# Binding a Phosphoglycerate Mutase Family Protein with a Nanobody

The target is a phosphoglycerate mutase family protein from Micrococcaceae; both chains are numbered sequentially as shown.

Target sequence: MTLTFVRHGLCKETREARFGADGPLDRSSAPRAPLSGARQALISPTMICRDSAAALGLGPHVVAGPSPADYGTWRGLTLSEVPPSELDQWRRDPGFVGHGGESIFALIDRTVEWLRSLPADEDLVVVTHSENIRASVAAATGGVEQYWTGGPRQLRPFEAYAIDLPLTLRT

Starting nanobody: QVQLQESGGGLVQAGGSLRLSCKASGIPLSRNFMTWYRQAPGKERELVALILPDDEPNTVDSVKGRFTISRDNVQNTVYLEMNNLKPEDTAVYYCNADRPGSTKEYWGQGTQVTVSS

A model of the two together, with the target as the first chain:
Amino acid sequence: MTLTFVRHGLCKETREARFGADGPLDRSSAPRAPLSGARQALISPTMICRDSAAALGLGPHVVAGPSPADYGTWRGLTLSEVPPSELDQWRRDPGFVGHGGESIFALIDRTVEWLRSLPADEDLVVVTHSENIRASVAAATGGVEQYWTGGPRQLRPFEAYAIDLPLTLRT
Amino acid sequence: QVQLQESGGGLVQAGGSLRLSCKASGIPLSRNFMTWYRQAPGKERELVALILPDDEPNTVDSVKGRFTISRDNVQNTVYLEMNNLKPEDTAVYYCNADRPGSTKEYWGQGTQVTVSS
Repeated sequence: MTLTFVRHGLCKETREARFGADGPLDRSSAPRAPLSGARQALISPTMICRDSAAALGLGPHVVAGPSPADYGTWRGLTLSEVPPSELDQWRRDPGFVGHGGESIFALIDRTVEWLRSLPADEDLVVVTHSENIRASVAAATGGVEQYWTGGPRQLRPFEAYAIDLPLTLRT
Repeated sequence: QVQLQESGGGLVQAGGSLRLSCKASGIPLSRNFMTWYRQAPGKERELVALILPDDEPNTVDSVKGRFTISRDNVQNTVYLEMNNLKPEDTAVYYCNADRPGSTKEYWGQGTQVTVSS
């Protein structure tokens, strides 16, 4: 089973580099032509993912993609607004919860459960957030160390990245 | 044996542009958080820009729209493109590499940027 992730497009908050960014798609960031053919996609439950799927010409879609990370008190903050010591801990410690949201460990754990809930015999397209792609790679490879470095070297807005699910995650 | 070497600093008039480079040896930059910091005289060091290991760039509010961080994996170099420079941008700029899951981080020597009014 192959999952193809599509990174969502840009909105005002993503251009401002705010944690937990969401909002209406900046239409200027959309590809000039949609993907060929009407295809069903799973989307994360955010406005930017819904708008991005529509911009790609993806047909009927199901809100069954993973939720973005819960950044707690960091939500809406920029890098300069986050306490530097907390930012440093977050980068080094996947168990960090100082923002009152979810840790990277917790995100990976619920991503494992989400992956196990998927139809076993289908190749799927998923429109989602960068942290969900990172967590899915970590879940599929069995290693939290893969969260930051296991995925694509560069994943721009609207770019696709495919993974094959291991047998240990199939139902 | 890991070395980060900044270059491209200098004296520039207000409204001008500079491109800082941070060349690494001994590590691949694509596997690190790469950060530009700056420190003005008498002030604490402050974060300016960060690029994640997956090349997702982030900049702080005070330089948003004027500075751009990017990475060249072939040259193993991180850049800070600085446009519309202001006297308050005068500082020593430092490159930092921080490997995920490690307590080790690496610093460059710093490069001086001076913006005259």

The structures and binding outcomes described here are all computed; none has been measured.

## Trial 1: L50→F

The starting design is the first reference. L50 sits in the nanobody's second CDR, one of its three variable loops, where it packs on the target's L79. The mutation replaces this branched, nonpolar side chain with a larger aromatic one.

The variant is predicted to bind much more weakly, so the starting design remains the best design so far. The model gives no trustworthy placement for F50, so its contacts cannot be read. One possible reason is size: phenylalanine is nonpolar like leucine, but may be too bulky for the space beside L79.

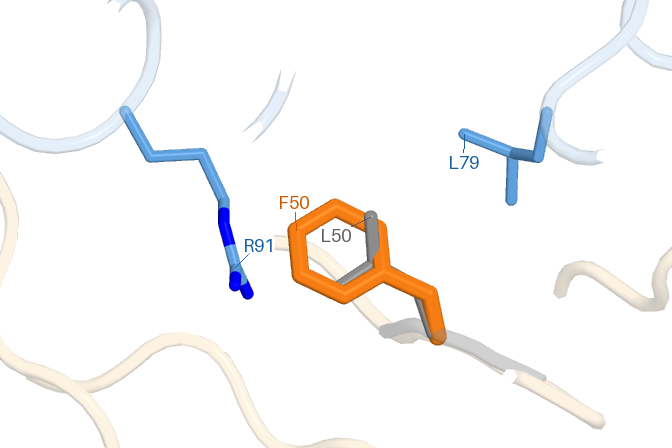
Close-up of L50→F laid onto the earlier design's pose, with the old side chain in gray, the new one in orange and the target's L79 and R91 in blue. In every panel, a dashed line is a polar contact in that particular model; the discussion ignores those that don't recur across predictions.

## Trial 2: T103→D

T103 lies in the binder's third CDR and makes only marginal contact with the target's R92. Aspartate brings a negative charge near a positively charged residue, which on paper could create a salt bridge.

The change makes almost no difference: the variant is predicted to bind about as tightly as its parent, and it is not carried forward. D103 forms no lasting contact with the target. Elsewhere, the binder's L52 gains packing on the target's W90. Opposite charges help only if they meet, and here they apparently do not.

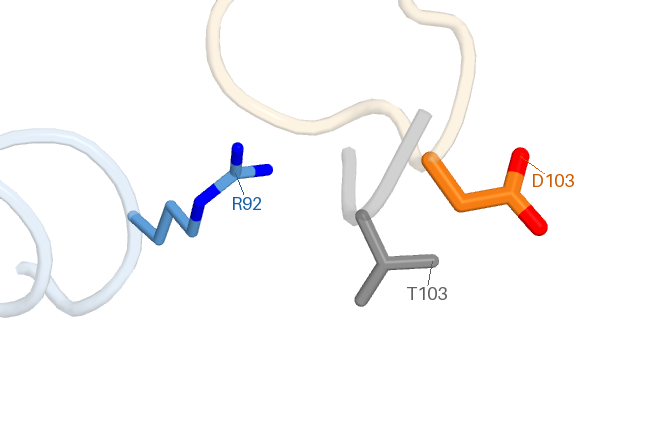
Close-up of T103→D, with the target's R92 drawn.

## Trial 3: T59→M

T59, in the second CDR, has no lasting contact with the target. Methionine is longer, more flexible and less polar, so it could reach a nonpolar neighbor.

Predicted binding stays about level, and the starting design is kept. M59 only grazes the target's L79. A contact that slight probably adds too little to matter.

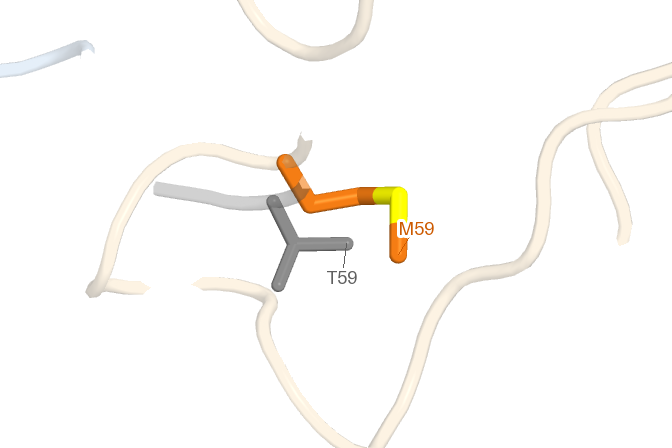
Close-up of T59→M, where no target residue is close enough to be drawn.

## Trial 4: P100→V

P100 belongs to the third CDR and packs on the target's W148, a broad aromatic side chain. Valine is also nonpolar, but it lacks proline's ring.

This variant is predicted to bind more weakly, and the best design so far does not change. The position of V100 is not modelled with confidence, so what replaces the old contact is unclear. The result suggests that being nonpolar is not enough here, and that proline's rigid ring may matter.

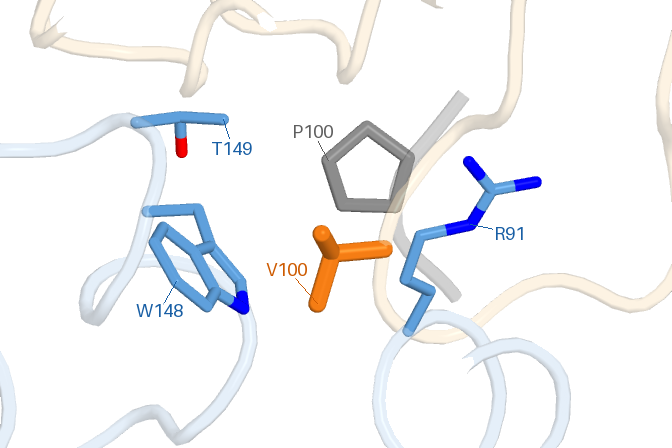
Close-up of P100→V, with the target's R91, W148 and T149 drawn.

## Trial 5: P28→D

P28, in the first CDR, has no lasting contact with the target. The mutation exchanges a neutral side chain for a negatively charged one.

The variant is predicted to bind much more tightly and becomes the best design so far. D28 forms a salt bridge with the target's R153. Around it, the binder's R31 now packs on R153, L52 packs on W90, and the backbone of P53 hydrogen-bonds to R134. One contact goes the other way, as the binder's D54 loses its salt bridge with R134. The likely reason for the gain is charge: an acid now faces an arginine that position 28 had left unused.

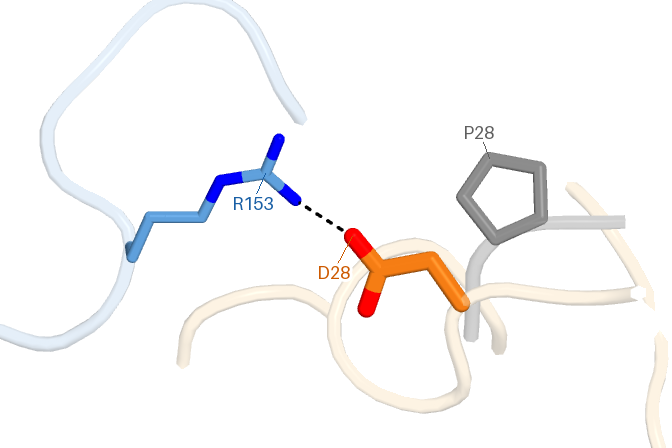
Close-up of P28→D, with the target's R153 drawn.

## Trial 6: R31→H

With D28 in place, R31 in the first CDR hydrogen-bonds to the backbone of the target's T149 and packs on T149 and R153. It also lies close to R153, which carries the same positive charge. Histidine is shorter and usually less charged, so the mutation could ease that repulsion.

It is nonetheless predicted to bind much more weakly, and R31 stays. H31 keeps only the packing on T149. Other binder residues rearrange: S30 packs on R153, D54 regains its salt bridge with R134, and D55 packs on Q154, while D54 no longer packs on R153 and P57 leaves Q154. The lost hydrogen bond to T149 may explain part of the drop, though the contacts do not account for its size.

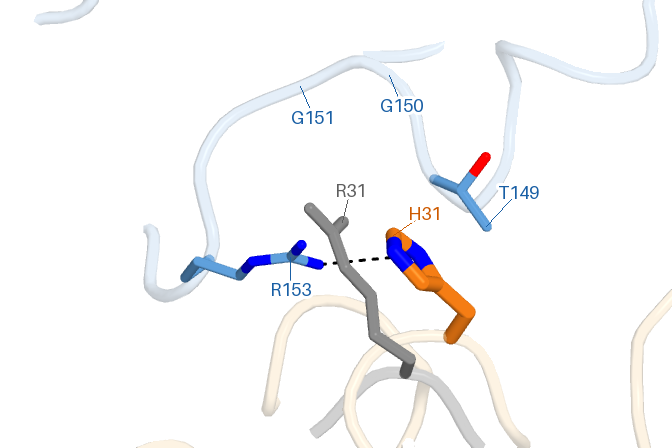
Close-up of R31→H, with the target's T149, G150, G151 and R153 drawn.

## Trial 7: L52→Y

L52, in the second CDR, packs on two of the target's tryptophans, W90 and W148. Tyrosine is larger and aromatic, and it adds a hydroxyl group.

The variant is predicted to bind much more tightly and replaces its parent as the best design so far. Y52 keeps both tryptophans and also packs on the target's R134. The whole pose shifts: the binder's F33 gains W90, Y37 hydrogen-bonds to R91, and L47 packs on L79. In exchange, D28 loses its salt bridge with R153, S30 its hydrogen bond to R153, and R31 its hydrogen bond to the T149 backbone. A wide aromatic ring probably suits this surface of tryptophans and arginine better than leucine does.

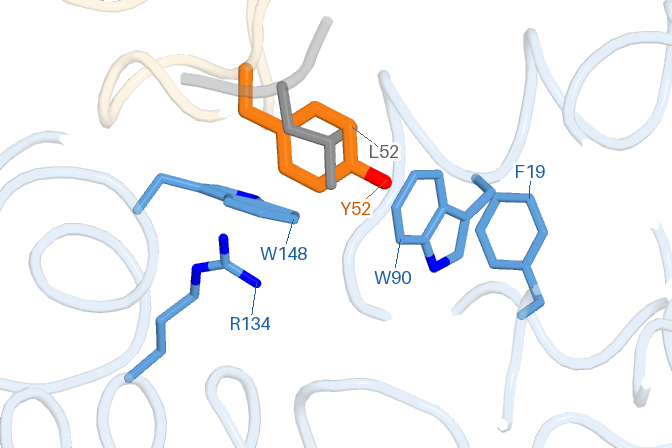
Close-up of L52→Y, with the target's F19, W90, R134 and W148 drawn.

## Trial 8: T103→D

The mutation from Trial 2 returns in the new background, which carries D28 and Y52. T103 now has no lasting contact with the target.

Again the variant is predicted to bind about equally well, and T103 is retained. D103 makes no lasting contact either. Even in the shifted pose, the added charge seems to find no partner.

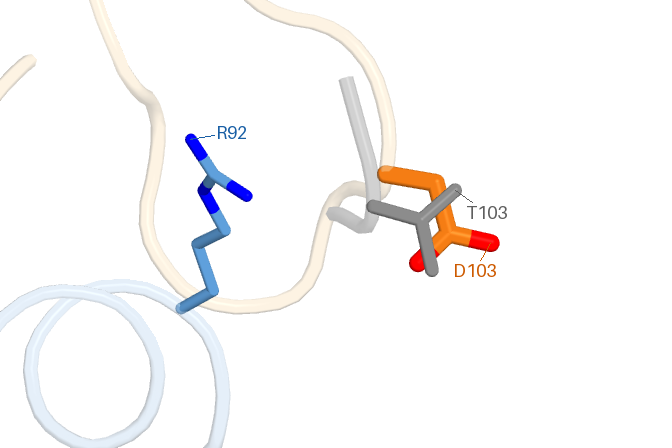
Close-up of T103→D, with the target's R92 drawn.

## Trial 9: G101→Y

G101 sits in the third CDR, where its backbone hydrogen-bonds with the backbone of the target's R92. Tyrosine adds a large aromatic side chain where glycine has none.

Predicted binding is essentially unchanged, and glycine is kept. This is surprising given the contacts: Y101 packs on the target's R92, D93, P94, V144, E145 and W148, and hydrogen-bonds to W148. The binder's D61 also gains hydrogen bonds to T78 and S80. On the other side, the backbone pairing with R92 is gone and F33 no longer packs on W90. These losses may offset the gains, a reminder that more modelled contacts need not bring a better predicted outcome.

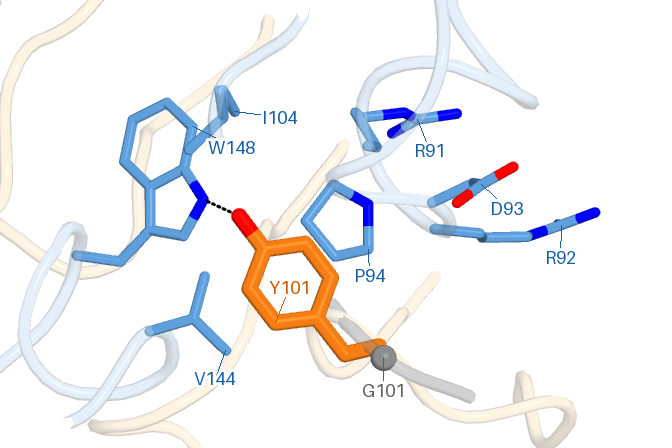
Close-up of G101→Y, with target residues R91, R92, D93, P94, I104, V144 and W148 drawn.

## Trial 10: P100→D

P100 still packs on the target's W148. This time its replacement is negatively charged.

The variant is predicted to bind much more weakly, so proline stays. D100 still packs on W148 and even hydrogen-bonds to it, while the binder's Y52 loses its packing on R134. A charged group is probably a poor substitute for a nonpolar ring against tryptophan. Charge cannot be the whole story, however, since uncharged valine was also unfavorable here.

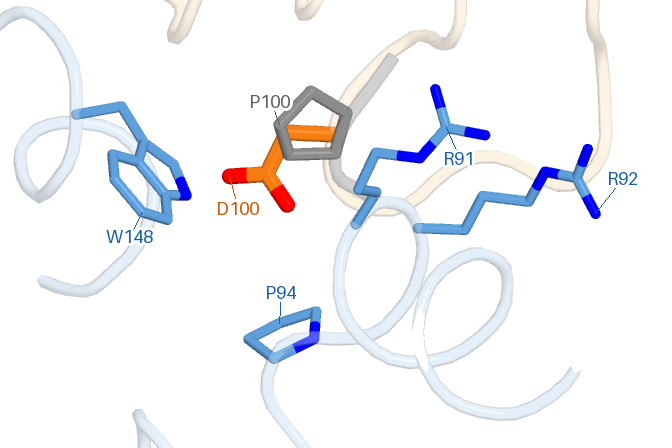
Close-up of P100→D, with the target's R91, R92, P94 and W148 drawn.

## Trial 11: Y52→M

Y52 packs on the target's W90, R134 and W148. Methionine is long and nonpolar but has no aromatic ring.

It is predicted to bind much more weakly, and Y52 is kept. M52 holds on to W90 and W148 and adds F19, but it loses R134. The binder's D28 regains its salt bridge with R153, and R31 its contacts with T149. Meanwhile F33 leaves W90, and the backbones of P53 and D54 lose hydrogen bonds to R153 and Q154. The likely shortfall is the missing aromatic ring, which flexible methionine does not replace.

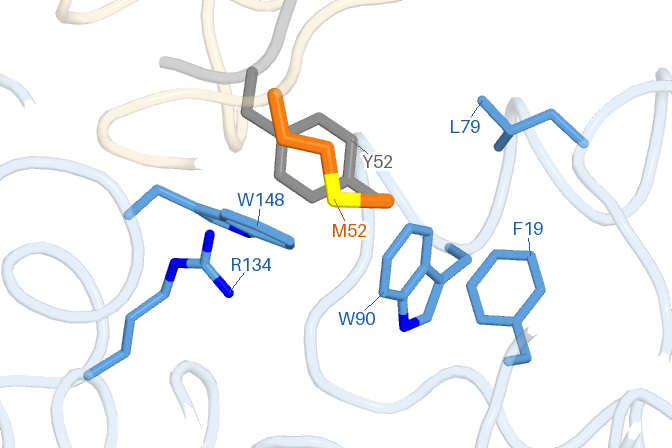
Close-up of Y52→M, with the target's F19, L79, W90, R134 and W148 drawn.

## Trial 12: D98→F

D98, in the third CDR, forms a salt bridge with the target's R91. Phenylalanine removes the charge and adds bulk.

The result is much weaker predicted binding, and D98 remains. F98 packs on the target's R92, but the pose shifts. The binder's F33 loses W90, L47 loses L79 and Y52 loses R134, while Y37 gains a hydrogen bond to D88. The large ring may be hard to fit without disturbing its neighbors. Because charge and size changed together, this trial alone cannot separate them.

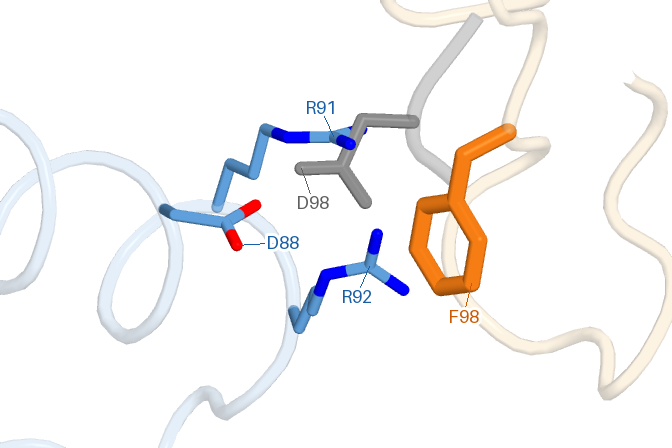
Close-up of D98→F, with the target's D88, R91 and R92 drawn.

## Trial 13: Y52→I

Position 52 is changed again, from the same tyrosine packed on W90, R134 and W148. Isoleucine is nonpolar, branched and smaller.

This variant too is predicted to bind much more weakly, leaving Y52 in place. I52 still packs on both tryptophans but not on R134, and the pose shifts. The binder's D28, S30 and R31 recover polar contacts with R153 and T149, while L47 loses L79, P53 loses its backbone hydrogen bond to R153, and D54 loses its salt bridge with R134. As with methionine, the absence of an aromatic ring is the simplest explanation.

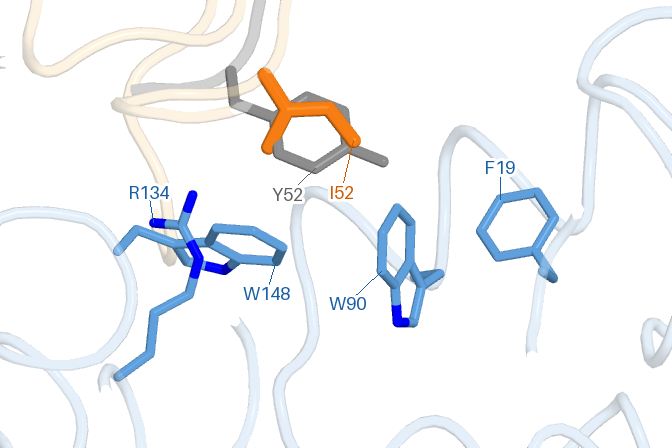
Close-up of Y52→I, with the target's F19, W90, R134 and W148 drawn.

## Trial 14: D54→Q

D54, in the second CDR, forms a salt bridge with the target's R134, and its backbone pairs with that of Q154. Glutamine is longer and neutral, so it can form hydrogen bonds but not a salt bridge.

The variant is predicted to bind about as well as the best design so far, which is retained. Q54 packs on R134, W148 and G151, hydrogen-bonds to the W148 backbone and keeps the backbone pairing with Q154. The binder's R31 gains a salt bridge with E145, but E56 loses its own with R7 and D98 loses its with R91. New packing and hydrogen bonding may roughly balance the lost charge pairs.

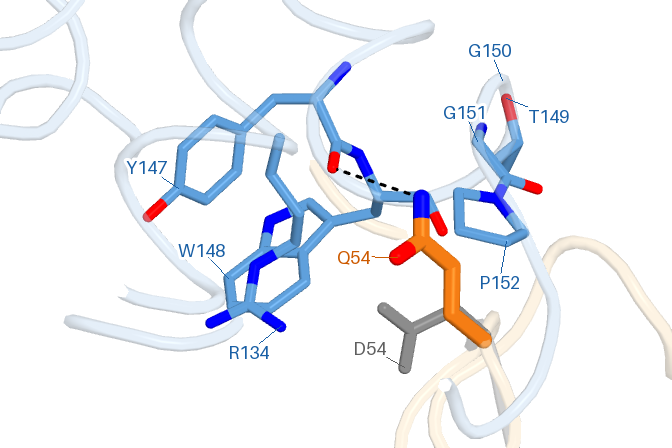
Close-up of D54→Q, with the target's R134, Y147, W148, T149, G150, G151 and P152 drawn.

## Trial 15: D98→V

D98 again starts from its salt bridge with the target's R91. Valine removes the charge, as phenylalanine did, but is much smaller.

The variant is predicted to bind more tightly and becomes the best design so far. V98 packs on both R91 and R92, and the binder's D61 gains hydrogen bonds to T78 and S80 along with packing on S80. Since valine also gives up the salt bridge, that loss cannot by itself explain phenylalanine's poor result. A compact nonpolar side chain probably suits the spot better than a bulky one.

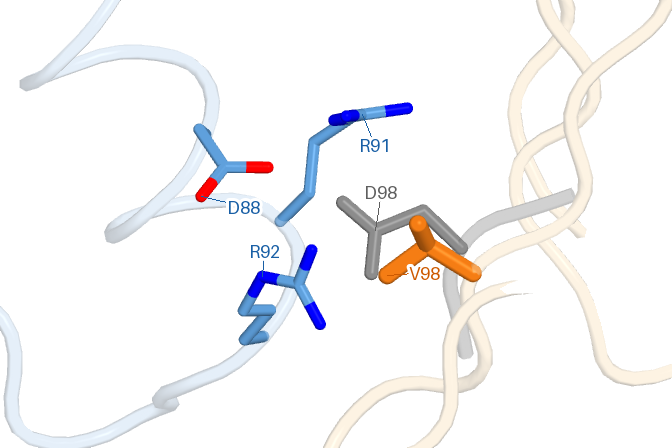
Close-up of D98→V, with the target's D88, R91 and R92 drawn.

## The final design

The best design overall is the one from Trial 15, carrying P28→D, L52→Y and D98→V. It is predicted to bind much more tightly than the starting design.

Final nanobody: QVQLQESGGGLVQAGGSLRLSCKASGIDLSRNFMTWYRQAPGKERELVALIYPDDEPNTVDSVKGRFTISRDNVQNTVYLEMNNLKPEDTAVYYCNAVRPGSTKEYWGQGTQVTVSS

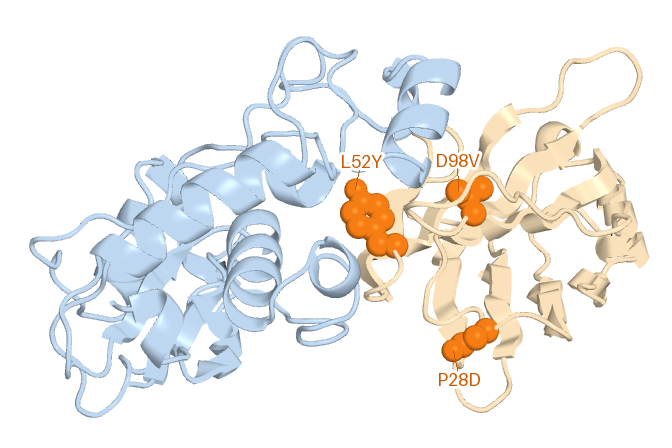
The whole final complex, with the target in pale blue, the binder in pale orange and the side chains that differ from the start as orange spheres.

## What this target wants from a binder

The target offers nonpolar surfaces, at W90, W148 and L79, set among arginines. The predictions favor a binder that covers the first and uses the second selectively.

Position 52 carries the clearest lesson. The predictions favor tyrosine over leucine, methionine and isoleucine, all of which touch the tryptophans without matching it. Position 100 favors proline against W148; valine is unfavorable and aspartate more so. Position 50 favors leucine beside L79, with phenylalanine a poor swap.

Position 98 favors a small nonpolar side chain. Valine does better than aspartate despite losing a salt bridge, while phenylalanine does much worse, so bulk is the thing to avoid.

Charge needs more care. An acid at position 28 is favored, apparently because of R153, yet its modelled salt bridge disappears once Y52 arrives. Whether D28 still helps in the final design is untested. In that design, D55 forms a salt bridge with R153, D54 with R134 and E105 with R92. Glutamine matches aspartate at position 54, so a charge there seems replaceable. Arginine is favored over histidine at position 31, for reasons the contacts only partly explain.

Positions 59, 101 and 103 tolerate the mutations tried without predicted benefit. The predictions therefore favor spending effort on side chains that fit the tryptophans and leave the surrounding contacts intact, rather than on adding charge or bulk wherever there is room.